Scientist: A helical phenylalanine sits amid the binding site of this DUF4154 domain-containing protein from a Terriglobia bacterium.

The target: MGTPTASWEPRWCGVFTERSPGDSKIRRAPRMRFHFTVAVGLALVITAAWGQVADEYQVKAFFLYNFTRYVEWPAQRFNSPSDPLVICVLGQNPFGNALEEAVKGKAVDGRTLVVRGLSDLHPPCTCHILFVSASERKRFQAAAGVVRTAGVLTVGEAEGFVNDGGVINFKLDDGKVRFEINVEAAAQEQLHISSKLLSLARIVRK

The starting minibinder: MSEEKKELAEELMEELKEFFKDNGLEEEFEEFYESYFESNDLDNLSEEELESYFDKFLDLIDIAQENLRRRRRRRR

In silico complex, binder last:
């Protein structure tokens, strides 16, 4: 009869793991005893594993951090002045450690910044920013009706993300990172976007 | 209006400098900053120059991205 779900309604977000978006998924591979072949493969894998995060995602991480400085969430999205501001990455993390490094040791309005990986969109959720990689666009699209009013800054990178109800979408313009903002979608999320951020964006849906 | 844009320019420049530093591009930042802004102190910018400042900010981001791309290609 009296259920506590009425006071605040995080209905679409699930937390799979509270930790590292890095090297956490190990497919069970057969362990082979062909040492010569393994040695060559390990050398190539080691080189690839030390490969840098793509320049694109270094820049996108910079922008995601700066979005925390120029977007205001409804007060109801926080329980106390010291609650952290949570940035969620849905699915495969394309940032490597770049996003965590971009926010490490920083605070906005007295709130620490926390990066969290999500494997699925299941309620309840405490994300303030939800990054949706291109591979997760259809999953977001299926949940967009619920997310659209949850007080979440949704940020995508696939064509059509704003048409799916997303607020900010990254785009590549001749390889250069740009972004567009749907101000009506932001209003539906009850987000206030500073004119400072709007000066850098392409505005869609007046 | 002019004051709000000047505050934005100062805030973004500090974040951009830190971004270059964190990515090992301090020398590139100093070179490009001097090239882009040495003759135009932020305090002395006209309204038109200040509005073009945000385009220059994006140009600096693009320069950082290109330098990061070149470093990645060389490692291969």
């Amino acid at each position: 009869m009296g259920t506590p779900t009425a006071s605040w309604e995080p209905r679409w977000c699930g937390v799979f793991t509270e930790r590292s978006p890095g090297d956490s998924k190990i497919r069970r591979a057969p362990r082979m005893r062909f040492h010569f072949t393994v040695a060559v493969g390990l050398a190539l894998v080691i080189t690839a594993a030390w490969g840098q995060v793509a320049d694109e995602y270094q820049v996108k991480a910079f922008f995601l951090y700066n979005f925390t400085r120029y977007v205001e969430w409804p007060a109801q999205r926080f329980n106390s002045p010291s609650d952290p501001l949570v940035i969620c990455v849905l699915g495969q993390n394309p940032f490597g450690n770049a996003l965590e490094e971009a926010v490490k040791g920083k605070a906005v309005d007295g709130r620490t910044l926390v990066v969290r990986g999500l494997s699925d969109l299941h309620p309840p959720c405490t994300c303030h920013i939800l990054f949706v990689s291109a591979s997760e666009r259809k999953r977001f699209q299926a949940a967009a009706g619920v997310v659209r009013t949850a007080g979440v800054l949704t940020v995508g990178e696939a064509e059509g993300f704003v048409n799916d109800g997303g607020v900010i979408n990254f785009k590549l313009d001749d390889g250069k990172v740009r972004f567009e903002i749907n101000v009506e979608a932001a209003a539906q999320e009850q987000l206030h976007i500073s004119s400072k951020l709007l000066s850098l964006a392409r505005i869609v849906r007046k | 209006m002019s004051e709000e844009k000047k505050e934005l320019a100062e805030e973004l420049m500090e974040e951009l400098k830190e971004f270059f530093k964190d990515n090992g591009l301090e020398e590139e930042f100093e070179e490009f900053y001097e090239s882009y802004f040495e003759s135009n102190d932020l305090d002395n910018l006209s309204e038109e120059e200040l509005e073009s400042y945000f385009d220059k900010f994006l140009d600096l981001i693009d320069i950082a991205q290109e330098n990061l791309r070149r470093r990645r290609r060389r490692r291969r």

Colleague: That is target Phe62, which binder helices 1 and 3 both touch. All structures and binding effects here are computed, not measured.

Scientist: Binder Glu11, Asp62 and Arg72 form salt bridges with target Lys196, Arg178 and Asp55, respectively. Does Glu11Lys+Asp62Glu+Arg72Ala bind more tightly than the start?

Colleague: No, less tightly, by prediction. No reliable pose emerges, but disrupted charge pairing is a plausible cause.

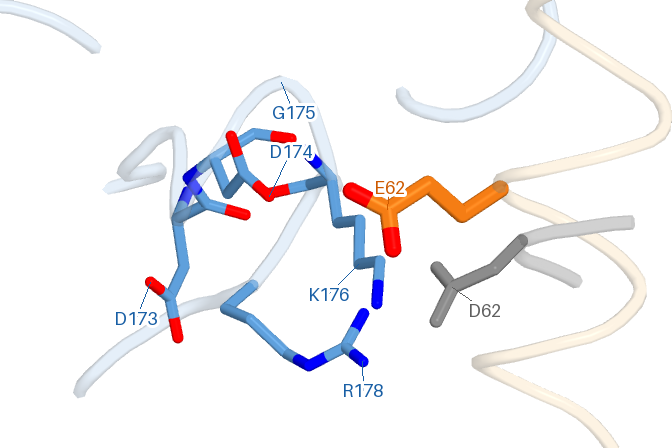
Asp62Glu near target Lys176 and Arg178, with the old side chain gray, the new orange and target residues blue. The close-ups each come from a single predicted structure, whose polar contacts are dashed; the discussion ignores those that don't recur across predictions.

Scientist: Binder Phe19 touches target Gln58, Val59 and Phe62; Tyr36 has no steady partner. Would Phe19Leu+Tyr36Phe hurt binding?

Colleague: Yes, it's predicted to hurt badly. Without a dependable pose, the cause is unclear.

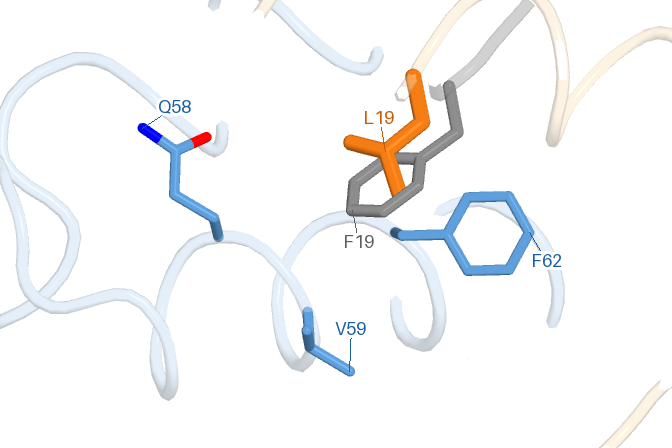
Phe19Leu beside target Gln58, Val59 and Phe62.

Scientist: On binder helix 3, Leu58 meets target Arg178, and Ile61 meets target Val59, Phe62 and Phe63. Which binds more strongly, Leu58Phe+Ile61Leu or the start?

Colleague: The mutant is predicted stronger and becomes the best design so far. Leu61 keeps those partners, while Phe58 adds target Phe63 and Leu200, probably filling the hydrophobic patch better.

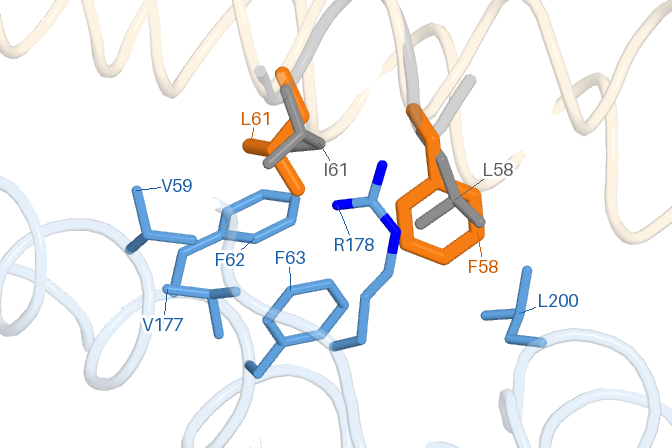
Leu58Phe+Ile61Leu among target Phe62, Phe63, Arg178 and Leu200.

Scientist: Binder Asp62 pairs with target Arg178, and Leu68 rests on target Asp55 and Gln58. Does adding Asp62His+Leu68Tyr tighten binding?

Colleague: No, predicted binding is far weaker, and the binder shifts. His62 hydrogen-bonds to target Gly175's backbone, while Tyr68 only grazes the surface. Losing Asp62's salt bridge may contribute.

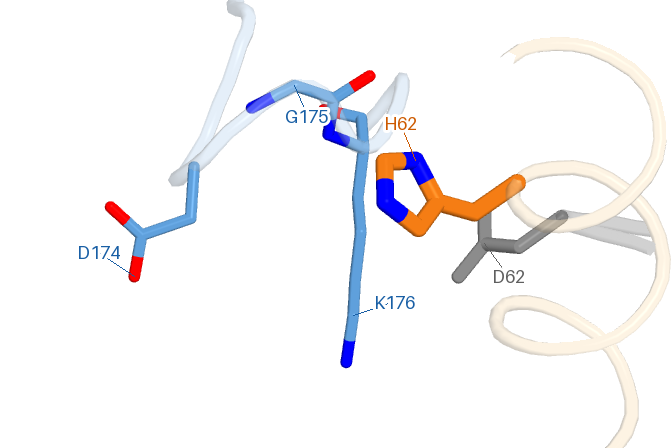
Asp62His beside target Asp174, Gly175 and Lys176.

Scientist: Binder Leu16 brushes target Phe62, Phe58 covers the hydrophobic patch, and Arg69 pairs with target Asp55. Would Leu16Val+Phe58Glu+Arg69Lys hurt?

Colleague: Yes, severely in the prediction, leaving no trustworthy pose. Burying a carboxylate against target Phe63 and Leu200 is probably costly.

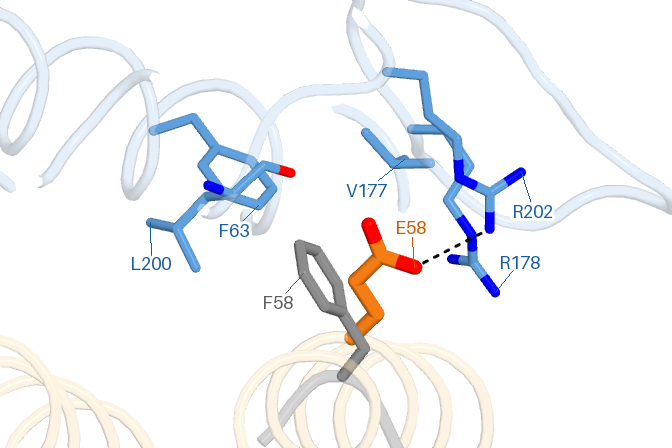
Phe58Glu near target Phe63, Arg178 and Leu200.

Scientist: Binder Leu8 touches target Tyr70, Lys196 and Leu200, Ala64 has no steady contact, and Leu68 meets target Asp55 and Gln58. How does Leu8Phe+Ala64Phe+Leu68Tyr rank against the best design so far?

Colleague: It appears stronger in the model and carries forward. Phe8 keeps the same partners, Phe64 reaches target Gln58 and Val59, and Tyr68 hydrogen-bonds to target Gln58 and Val53's backbone. Both packing and bonding may help, though Tyr68 also appears in a much weaker mutant.

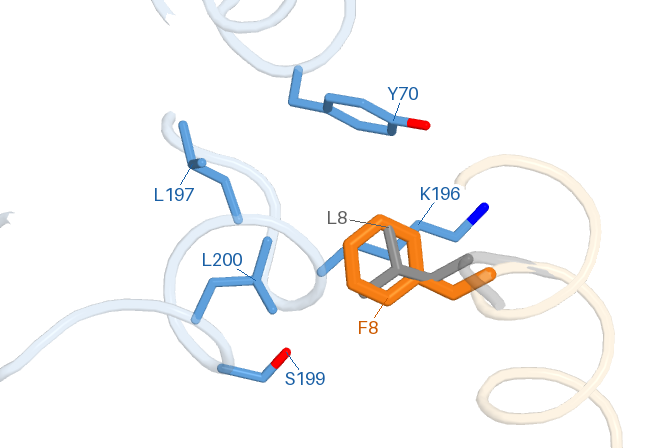
Leu8Phe beside target Tyr70, Lys196 and Leu200.

Scientist: Binder Phe58 and Phe64 cover hydrophobic surface, while Gln65 hydrogen-bonds to target Asp55 and Gly175's backbone. Does Phe58Asn+Phe64Asn+Gln65Leu bind more tightly?

Colleague: No, far less tightly, the prediction says, with no settled pose. It probably sacrifices aromatic packing and hydrogen bonds together.

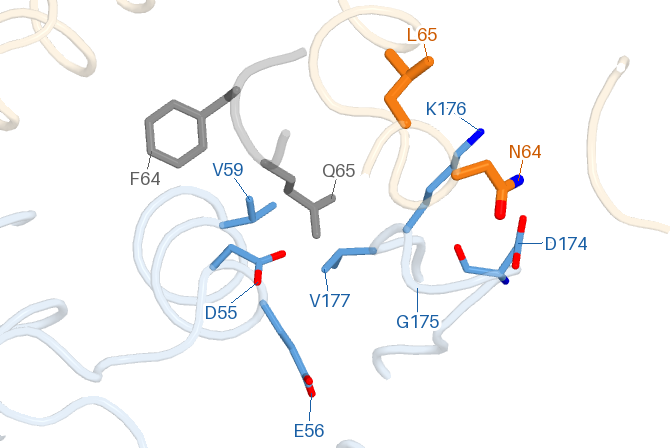
Phe64Asn+Gln65Leu near target Asp55, Val59 and Gly175.

Scientist: Binder Phe19 still touches target Gln58, Val59 and Phe62, and Asp22 skims target Lys106. Would Phe19Leu+Asp22Arg hurt?

Colleague: No, it's actually expected to help, and both stay. Leu19 retains target Phe62, and Arg22 reaches target Ala102. Elsewhere, binder Glu15 and Glu18 gain salt bridges to target Lys106, which may explain the gain. Phe19Leu's earlier showing suggests that its accompanying substitutions matter.

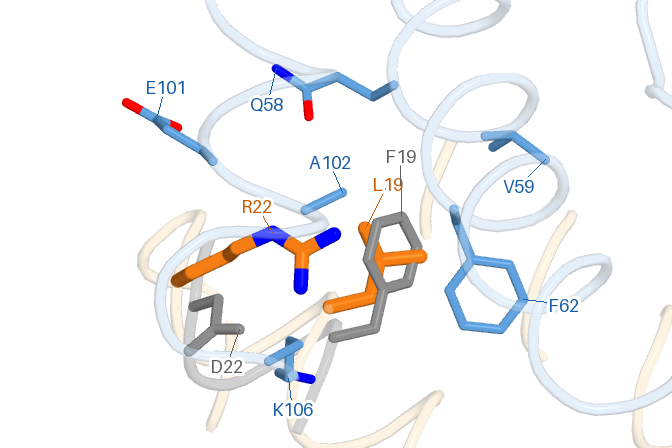
Phe19Leu+Asp22Arg near target Phe62, Ala102 and Lys106.

Scientist: Binder Leu16 touches target Phe62, while Gln65 and Tyr68 hydrogen-bond to target Asp55, Gln58 and backbone. Which is stronger, Leu16Ala+Gln65Asn+Tyr68Phe or the best design so far?

Colleague: The existing design, by prediction. All three new residues make contact, but those hydrogen bonds vanish, likely because asparagine is too short and phenylalanine lacks the hydroxyl.

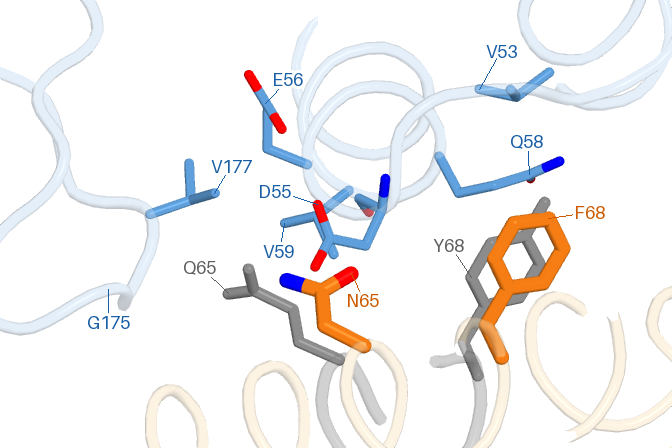
Gln65Asn+Tyr68Phe near target Val53, Asp55, Gln58 and Gly175.

Scientist: Binder Arg22 touches target Ala102, Leu61 sits against target Val59, Phe62 and Phe63, and Arg72 meets target Gln52. Does Arg22Phe+Leu61Trp+Arg72Leu bind more tightly?

Colleague: No, computed binding is much weaker, and the pose is uncertain. Tryptophan may be too bulky for that central position.

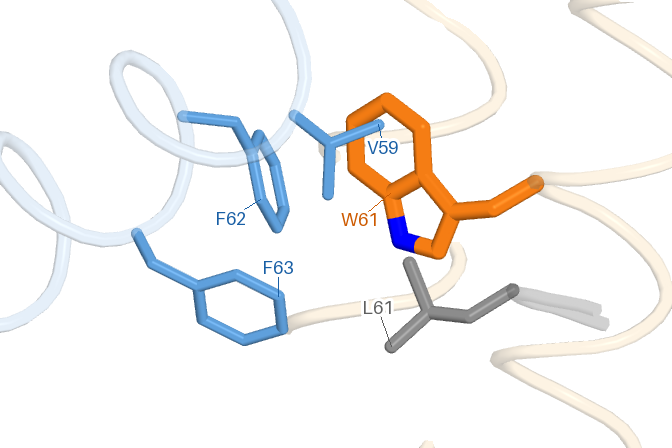
Leu61Trp beside target Val59, Phe62 and Phe63.

Scientist: Binder Leu16 and Leu19 lean on target Phe62, and Arg75 grazes target Gln52. Would Leu16Ser+Leu19Tyr+Arg75Gln hurt?

Colleague: Yes, a large loss is predicted. Ser16 keeps its contact, Gln75 has no steady partner, and Tyr19 hydrogen-bonds to target Gln58. However, binder Gln65 and Tyr68 lose hydrogen bonds, and Arg22 approaches the similarly charged target Lys106, perhaps outweighing that gain.

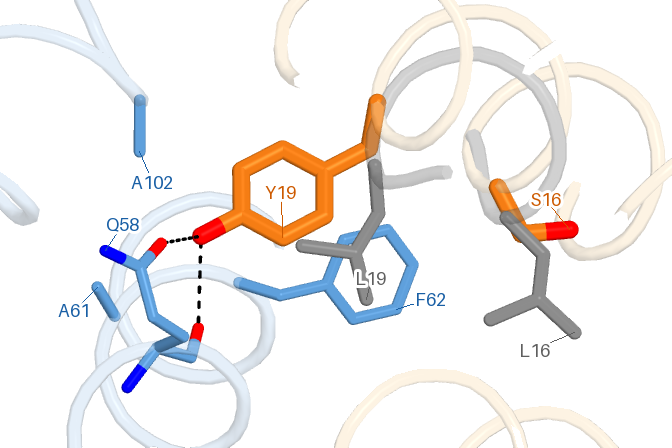
Leu16Ser+Leu19Tyr near target Gln58, Phe62 and Ala102.

Scientist: Binder Leu16 touches target Phe62, while loop residues Asn40 and Asn44 lack steady contacts. How does Leu16Ala+Asn40Ile+Asn44Ala rank against the best design so far?

Colleague: The mutant is modelled as stronger and replaces it. Ala16 still touches target Phe62, the loop residues stay unengaged, and nearby packing rearranges. The contacts don't clearly explain the improvement.

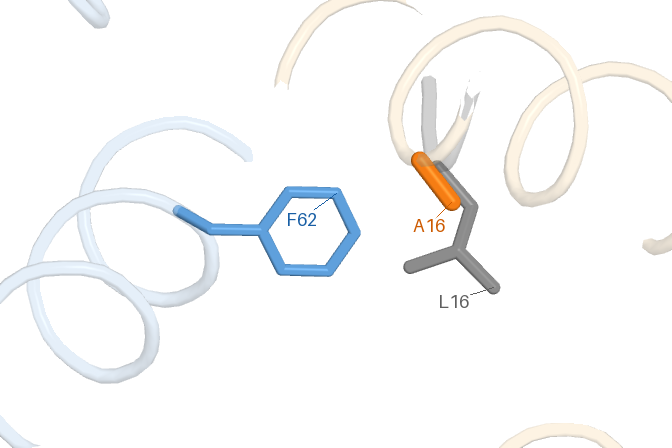
Leu16Ala beside target Phe62.

Scientist: Binder Glu11 bonds with target Arg69 and Tyr70, while Leu19 and Leu61 contact target Phe62. Does Glu11Trp+Leu19Ala+Leu61Ser bind more tightly?

Colleague: No, it's predicted to bind far less tightly, without a reliable pose. Shrinking both leucines and removing a salt bridge probably strips away too much.

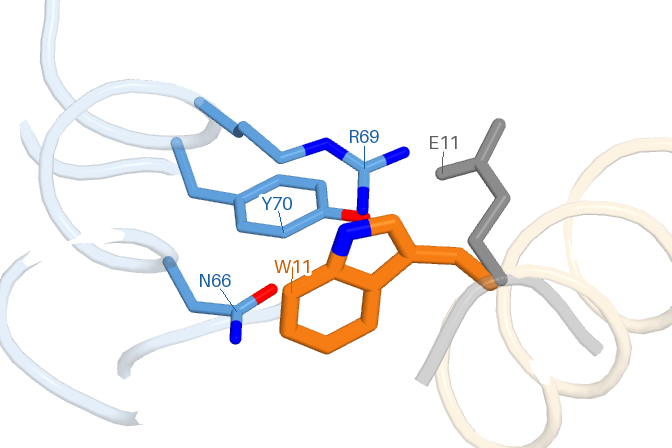
Glu11Trp near target Asn66, Arg69 and Tyr70.

Scientist: Binder Glu11 has those same partners; binder Glu38 and Asp55 have no steady ones. Would Glu11Asp+Glu38Lys+Asp55Glu hurt?

Colleague: No, the prediction shows no real effect, so the design stays unchanged. Asp11 loses the hydrogen bond to target Tyr70 but still pairs with target Arg69, which may suffice.

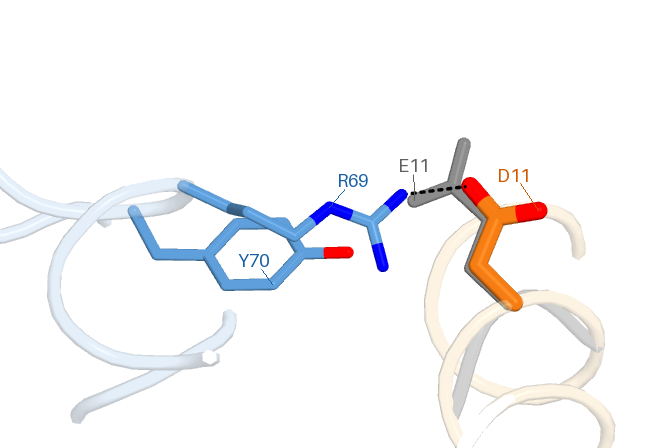
Glu11Asp beside target Arg69 and Tyr70.

Scientist: Binder Ala16 and Phe57 touch target Phe62, and Asp62 pairs with target Arg178. Which is stronger, Ala16Lys+Phe57Leu+Asp62Thr or the best design so far?

Colleague: The existing design, by a wide predicted margin. The mutant can't be placed confidently; a charge beside the hydrophobic patch, reduced packing and a missing salt bridge could each contribute.

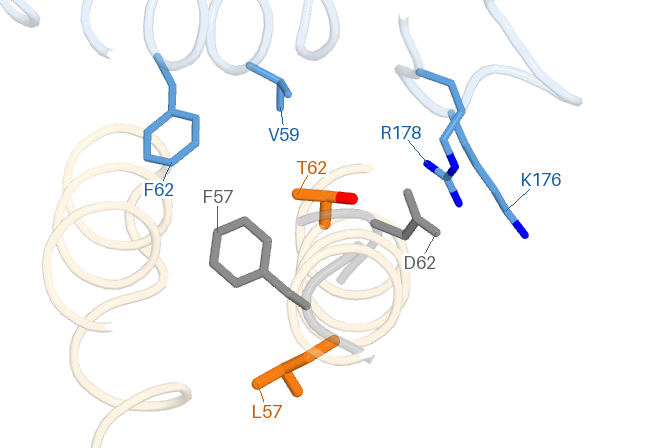
Phe57Leu+Asp62Thr near target Val59, Phe62, Lys176 and Arg178.

Scientist: Which design is best overall?

Colleague: The one completed by Leu16Ala+Asn40Ile+Asn44Ala, which also carries Leu58Phe+Ile61Leu, Leu8Phe+Ala64Phe+Leu68Tyr and Phe19Leu+Asp22Arg. It is predicted to bind far better than the start, with a confidently modelled interface.

Its sequence: MSEEKKEFAEELMEEAKELFKRNGLEEEFEEFYESYFESIDLDALSEEELESYFDKFFDLLDIFQENYRRRRRRRR

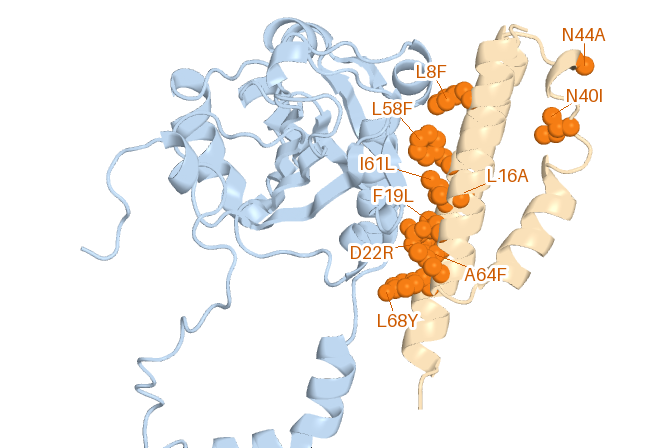
The final complex, with the target pale blue, the binder pale orange and side chains that differ from the start as orange spheres.

Scientist: What does this target want from a binder?

Colleague: The predictions favor hydrophobic cover over target Val59, Phe62, Phe63 and Leu200: phenylalanines at binder positions 8, 57, 58 and 64, with leucines at 19 and 61. Around that, they favor hydrogen bonds from binder Gln65 and Tyr68, acids at 11, 15, 18 and 62 facing target Arg69, Lys106 and Arg178, and binder Arg69 facing target Asp55.

They disfavor polar residues at binder position 58, tryptophan or serine at 61, and replacing Asp62 or Gln65. Since every mutant combines substitutions, each single-position preference remains an inference.